Engineer: The target is a tail assembly chaperone E/41/14-like protein from Aureimonas, possibly just one domain of it: MSDTNKATAAEKAAPSVDLADTLGNPIGVTVRLKGAKETVDAEEGETKEHLRLRTIAKNIAGVSTMEVDGEPWTFSQERALALLQSHPHFADQIEAGIKKG

The starting nanobody, numbered sequentially along its chain, is: QVQLQESGGGLVQPGGSLTLSCAASGYTFSDSIVGWFRQAPGKENEGVAAIDNKAGLTTYADSVKGRFTISRDNAKDTVYLRMNSLKPEDTAIYYCASRGRNGGTKRGFKYWGQGTQVTVSS

Predicted structure:
């Protein structure tokens, strides 16, 4: 049985997530996701939550312009993990977007 | 068995201050997002402020920013709304509401208190 639809599927733009604040209002920040989901191997002694957040961060391709505590925030894998740890509701929203994609 | 109980409402003159409390019963408080909402006569329900109790992160409506402060006390499972510089247009029934983290959806406040009346009268 060969892979169905791979040869006919149009290449699509990578999915994205528009973030909302804790009241549920859009904040004008878009998170671009990687087109192919990436898996992350657990490290020795790593908690389930830390692995979850690292996995979410690994699937982020970029983040539009935003500020944290009044300072500009620029994307990197290390900064993304820290952002998710301090903003659990963003982690929830991004994770939902990864599962849809 | 989640229960939310508001208190601290009342009558206050313009320019006055009032602090509302929302006491939560249950173990979900520290893993919840708690918001204050209000409904004035003839108006739609409006989100006022919310706090993500897991991280202490807050959001305010533009109409109250700089005048209201939301805070939490995880030891008492309680969220507070300190309201300063009150105006007649702040008159409303104020509701405390809570949501968990399941589902990842934005507007899923599931548990609601009974409401407490705030009246700002000249």
């Amino acid at each position: 049985m060969s892979d169905t639809n791979k040869a006919t599927a149009a290449e699509k733009a990578a999915p994205s997530v528009d973030l909302a604040d804790t009241l549920g209002n859009p904040i004008g920040v878009t998170v671009r996701l990687k087109g192919a989901k990436e898996t992350v191997d657990a490290e020795e002694g790593e908690t389930k939550e830390h692995l979850r957040l690292r996995t979410i961060a690994k699937n982020i391709a970029g983040v539009s312009t935003m500020e944290v505590d009044g300072e500009p925030w620029t994307f990197s894998q290390e900064r993304a993990l820290a952002l998710l740890q301090s903003h659990p509701h963003f982690a929830d929203q991004i994770e939902a977007g990864i599962k849809k994609g | 068995q989640v229960q939310l109980q508001e208190s601290g409402g009342g009558l206050v003159q313009p320019g006055g201050s009032l602090t509302l409390s929302c006491a939560a019963s249950g173990y979900t408080f520290s893993d919840s997002i708690v918001g204050w909402f209000r409904q004035a006569p003839g108006k739609e329900n409006e989100g006022v402020a919310a706090i993500d109790n897991k991280a202490g992160l807050t959001t305010y409506a533009d109409s109250v920013k700089g005048r209201f402060t939301i805070s939490r006390d995880n030891a008492k499972d309680t969220v507070y709304l300190r309201m300063n510089s009150l105006k007649p247009e702040d008159t409303a029934i104020y509701y405390c509401a809570s949501r968990g983290r399941n589902g990842g959806t934005k507007r899923g406040f599931k548990y609601w208190g009974q409401g407490t009346q705030v009246t700002v009268s000249s």

Analyst: All structures and binding outcomes here are computed predictions, with nothing measured in an assay.

Engineer: What does A50→T do in the binder's CDR2?

Analyst: It is predicted to diminish binding. A50 packs against the target's loop residues T22 and L23, and its backbone hydrogen-bonds to T22. With threonine, no reliable pose emerges. A branched side chain may need more room than this loop leaves, so the starting design remains the reference.

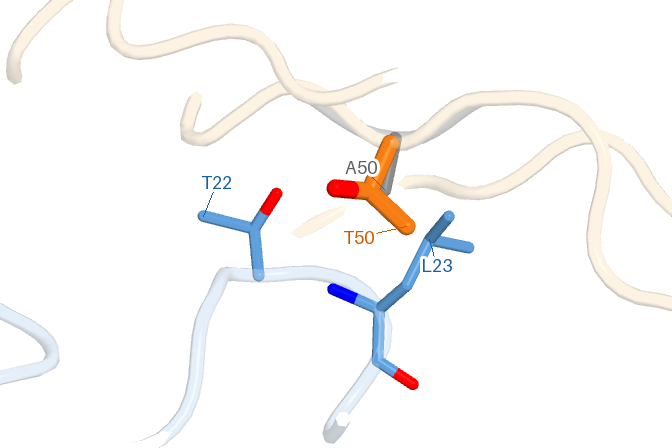
A50→T overlaid on the reference pose near T22 and L23, with the old side chain gray, the new one orange and target residues blue. Each close-up shows one of several predicted models, with close polar atoms joined by dashes; the text counts only contacts that most of the models share.

Engineer: And L57→Y, also in CDR2?

Analyst: That design scores above the reference and replaces it. Leucine lies against the target's H87 and H89. Tyrosine keeps both contacts and also reaches T22, so the gain may come from linking two target loops through one side chain.

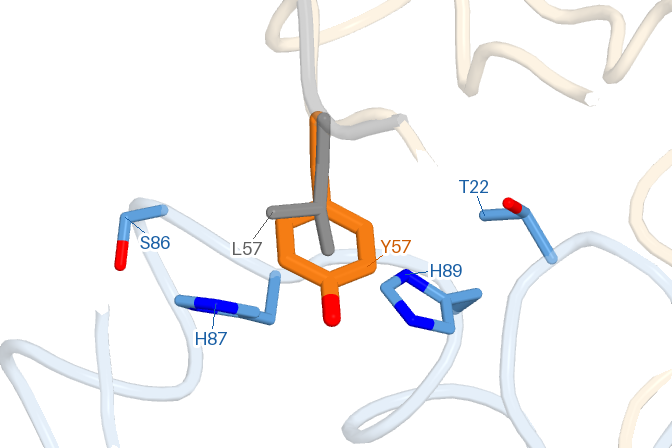
L57→Y with target residues T22, S86, H87 and H89.

Engineer: How about G103→K together with R107→I, in CDR3?

Analyst: The pair is predicted to diminish binding sharply, and is dropped. G103 only grazes the target's D92 and A96, and R107 has no consistent contact. The mutated binder has no dependable placement. Losing glycine's flexibility could disturb CDR3, but neither mutation can be singled out.

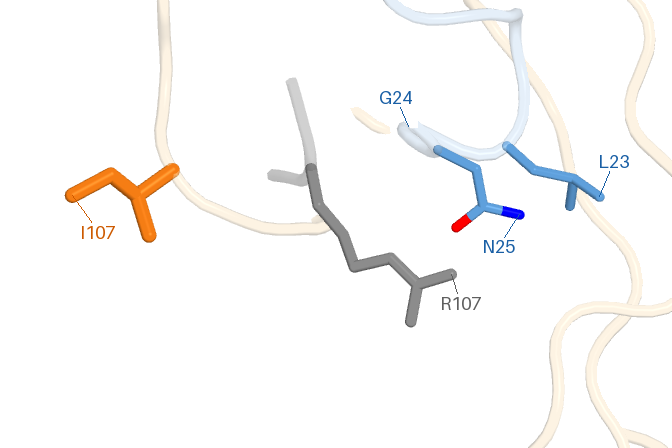
R107→I overlaid on the reference pose, with target residues L23, G24 and N25.

Engineer: What happens with I33→H in CDR1 plus R101→S in CDR3?

Analyst: This design is expected to be a much weaker binder, so the reference stays. I33 just brushes the target's T22 and H89, while R101 packs against the target's D92 and forms a salt bridge with it. The variant's pose is uncertain. Serine cannot supply that charge pairing, a plausible cost, though the histidine may contribute too.

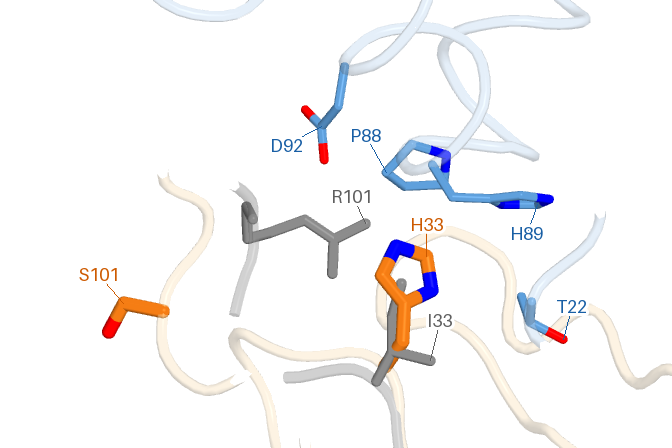
I33→H and R101→S overlaid on the reference pose, with target residues T22, P88, H89 and D92.

Engineer: Back at position 50, what about A50→N?

Analyst: It scores far below the reference and is discarded. Alanine's close fit against the target's T22 and L23 gives way to an unresolved pose. Asparagine and threonine are both larger and more polar than alanine, which suggests that this spot suits a small nonpolar side chain.

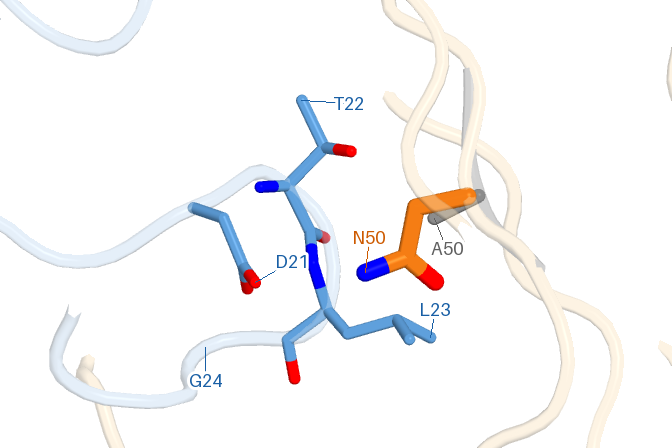
A50→N overlaid on the reference pose, with target residues D21, T22, L23 and G24.

Engineer: What does Y57→V do?

Analyst: It is predicted to boost binding, and becomes the reference. Valine still meets the target's H87 and H89 but gives up tyrosine's contact with T22. Meanwhile the binder's T59 gains a backbone hydrogen bond to T22. So an aromatic ring is not required at 57, and a compact side chain may let the neighboring backbone settle against the target.

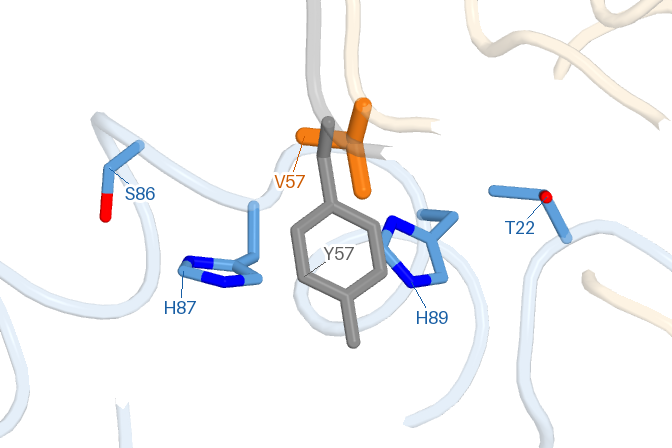
Y57→V with target residues T22, S86, H87 and H89.

Engineer: Suppose I33→S is combined with T58→N in CDR2.

Analyst: The combination is expected to be a far weaker binder, and is not kept. I33 makes only glancing contact with the target's T22 and H89, as T58 does with T22. The variant finds no convincing pose. Such light contacts don't explain the drop, and the two mutations' effects can't be separated.

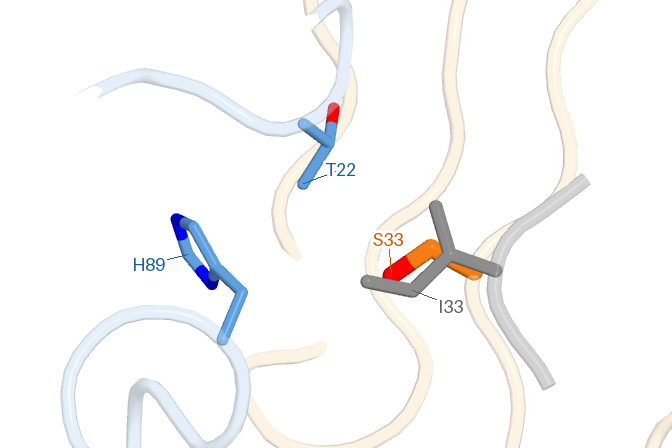
I33→S overlaid on the reference pose, with target residues T22 and H89.

Engineer: And I33→V by itself?

Analyst: That scores far below the reference, which keeps isoleucine. Valine is only one carbon shorter, yet the faint contacts with the target's T22 and H89 give way to a pose too uncertain to interpret. The contacts offer no clear reason for so large an effect in this background.

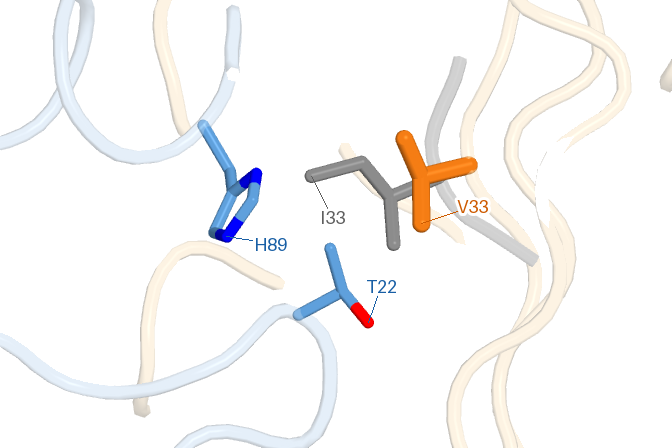
I33→V with target residues T22 and H89.

Engineer: What about N102→D in CDR3?

Analyst: It is predicted to diminish binding greatly, so asparagine stays. N102 has no regular partner on the target, and the aspartate variant cannot be placed with confidence. A new negative charge beside the binder's R101 might interfere with that arginine or reshape the loop, but this is conjecture.

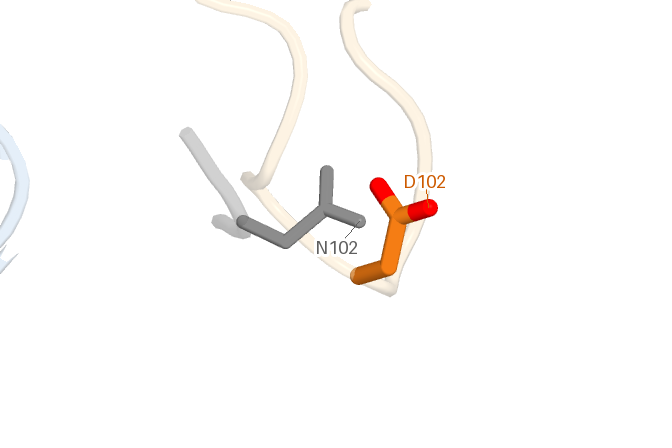
N102→D overlaid on the reference pose, with no target residue close enough to be drawn.

Engineer: How does D52→E in CDR2 fare alongside K106→V in CDR3?

Analyst: This design is expected to be a stronger binder, and both mutations carry forward. D52 packs on the target's P88 and hydrogen-bonds to the backbone of H89, whereas glutamate keeps only the P88 contact. Neither lysine nor valine at 106 has a stable contact here.

Elsewhere, the binder's V57 now touches the target's T22, and its R101 rests against the target's R52 despite their like charges. The added packing may outweigh the lost hydrogen bond, but neither mutation can take the credit alone.

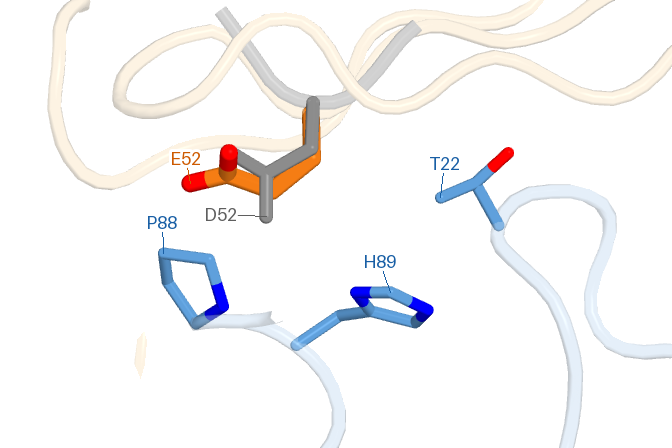
D52→E with target residues T22, P88 and H89.

Engineer: On that background, what do I33→V and K110→D do together?

Analyst: They are predicted to boost binding, giving a new reference. Valine packs against the target's T22, as isoleucine does in the preceding reference. Position 110, in CDR3, has no lasting target contact with either charge, but the binder's R107 gains one with the target's A20.

I33→V alone scores far below an earlier reference, so its effect seems to depend on context. K110→D, the mutations at 52 and 106, or all of these could make the difference.

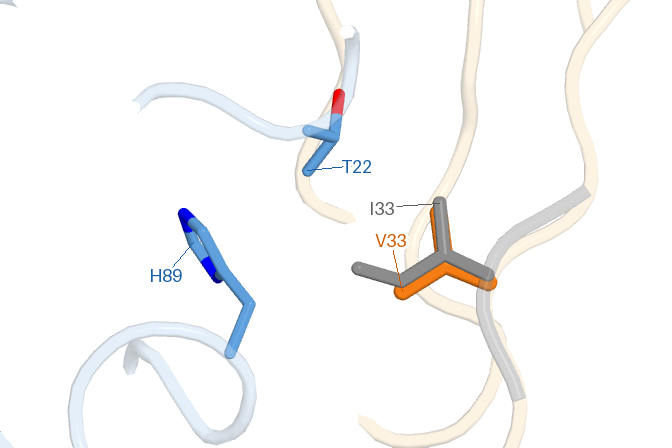
I33→V with target residues T22 and H89.

Engineer: What about T58→S with V106→I?

Analyst: That design scores below the reference and is set aside. Position 58 skims the target's T22 either way. In the current reference, V106 lies against the target's helix at Q93 and A96, while isoleucine keeps only Q93. The binder's V57 also loses its contact with T22. The looser fit could explain the decline, with either mutation responsible.

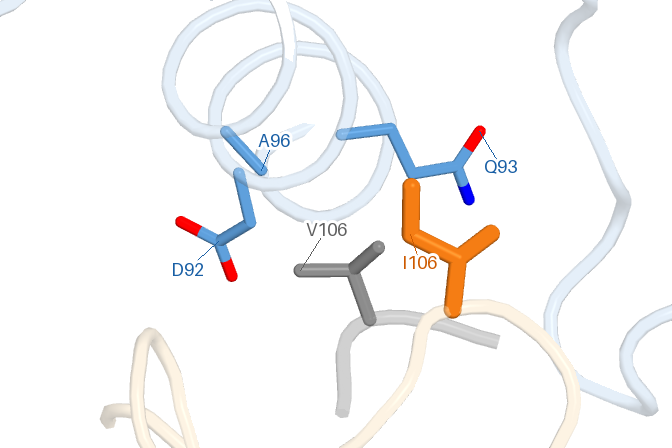
V106→I with target residues D92, Q93 and A96.

Engineer: And G100→P in CDR3?

Analyst: The proline design is expected to be a stronger binder, and takes over as the reference. Neither residue makes a persistent target contact, so contacts don't account for the gain. Proline restricts the backbone, and may help hold the binder's flanking R99 and R101 in positions that suit the target.

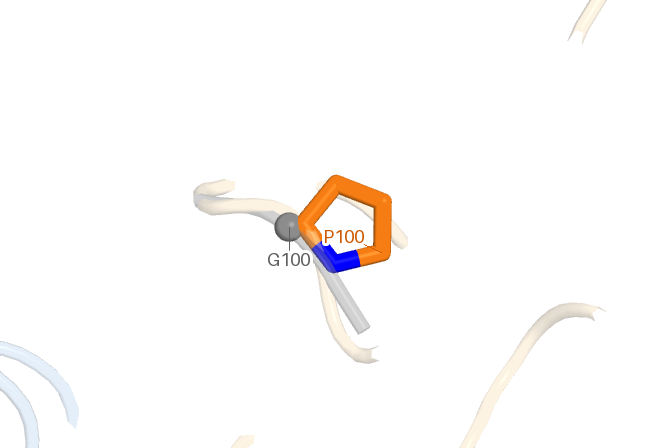
G100→P, with no target residue close enough to be drawn.

Engineer: What comes of K54→P with A55→V in CDR2?

Analyst: Together they are predicted to diminish binding severely, and neither is retained. K54 forms a salt bridge with the target's E49 and packs on P88, while A55 sits against the target's S86 and P88. The variant has no trustworthy pose. Proline removes the charge and constrains the turn, and valine adds bulk, so either could be at fault.

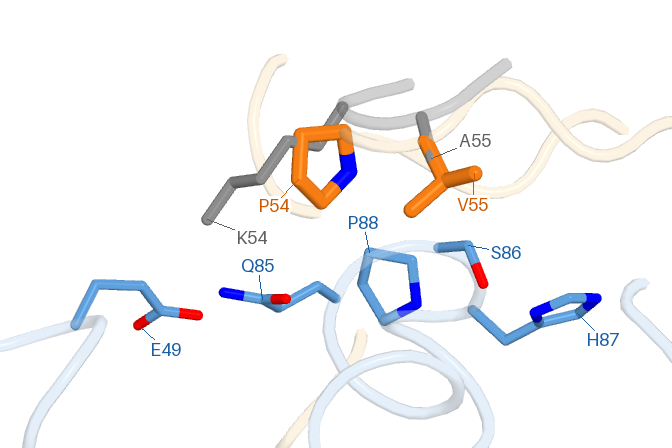
K54→P and A55→V overlaid on the reference pose, with target residues E49, Q85, S86, H87 and P88.

Engineer: How does V106→Y compare?

Analyst: It scores far below the reference, so valine stays. V106 now nestles against the target's D92, Q93 and A96, and with tyrosine the pose becomes unreliable. The ring may be too bulky for this helix face. That fits the designs with lysine or isoleucine here scoring below their valine counterparts, though those comparisons each involve a second mutation.

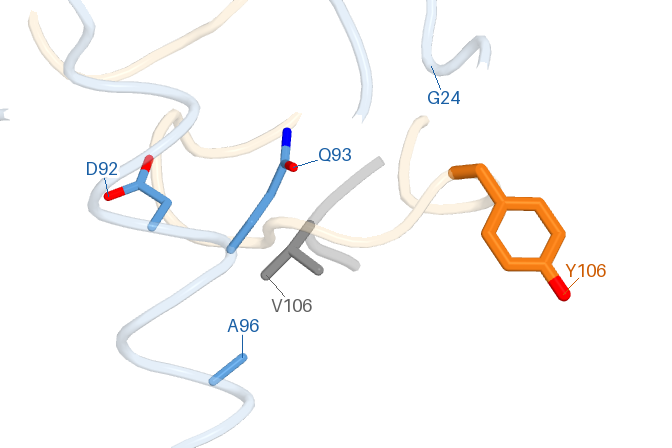
V106→Y overlaid on the reference pose, with target residues G24, D92, Q93 and A96.

Engineer: What does F109→V do in CDR3?

Analyst: It is expected to make a much weaker binder, and is left out. F109 packs against the target's L23, a natural hydrophobic pairing, while the valine variant has no well-defined pose. Valine is probably too short to reach L23, and the ring may also support CDR3 itself.

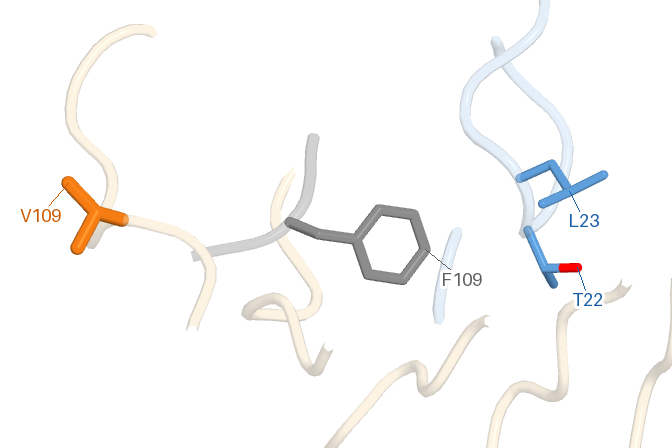
F109→V overlaid on the reference pose, with target residues T22 and L23.

Engineer: And T59→I in CDR2?

Analyst: That mutation is predicted to diminish binding steeply, leaving the reference unchanged. T59 packs against the target's D21 and L23 and hydrogen-bonds with T22, involving the side chains and backbones of both residues. With isoleucine, no credible pose remains. It keeps threonine's branching but is larger and lacks the hydroxyl, which likely breaks up this network.

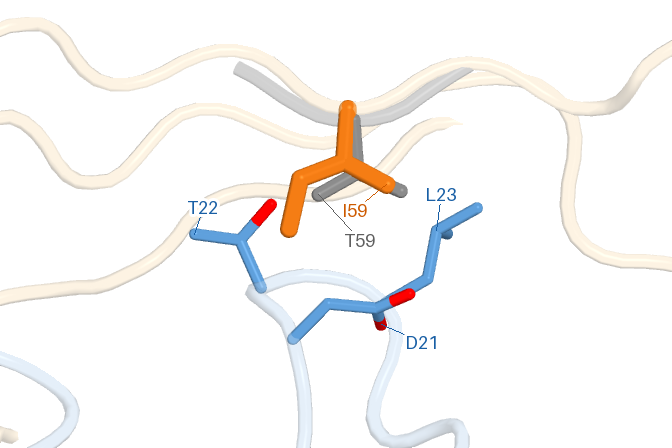
T59→I overlaid on the reference pose, with target residues D21, T22 and L23.

Engineer: Which design is best overall?

Analyst: The one carrying I33→V, D52→E, L57→V, G100→P, K106→V and K110→D. It scores far above the starting design, and its interface is predicted with confidence. Its sequence is: QVQLQESGGGLVQPGGSLTLSCAASGYTFSDSVVGWFRQAPGKENEGVAAIENKAGVTTYADSVKGRFTISRDNAKDTVYLRMNSLKPEDTAIYYCASRPRNGGTVRGFDYWGQGTQVTVSS

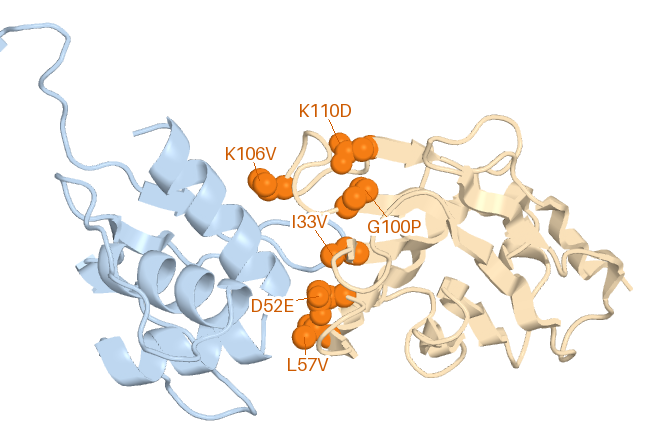
The whole final complex, with the target pale blue, the binder pale orange and side chains that differ from the start as orange spheres.

Engineer: What does this target want from a binder?

Analyst: The predictions favor a close fit around the target's T22 and L23. That means a small alanine at binder position 50, a hydrogen-bonding threonine at 59 and an aromatic phenylalanine at 109. The binder's V33 packs against T22 and its R99 bonds to that residue's backbone, while R107 meets the target's D18 and A20.

Along the target's stretch from S86 to A96, they favor compact nonpolar side chains: valine at 57 against H89, valine at 106 against the helix, and probably alanine at 55 beside P88, which the binder's E52 also touches. Positive charges at binder positions 54 and 101 look worth keeping, since both pair with the target's E49 and R101 also pairs with D92, though neither is changed in isolation. Proline at 100 is favored without any steady contact.

The predictions argue against larger residues at 50, a bulky ring at 106, isoleucine at 59, valine at 109 and aspartate at 102. Position 33 calls for caution, because the same valine appears in designs that score both above and far below their references.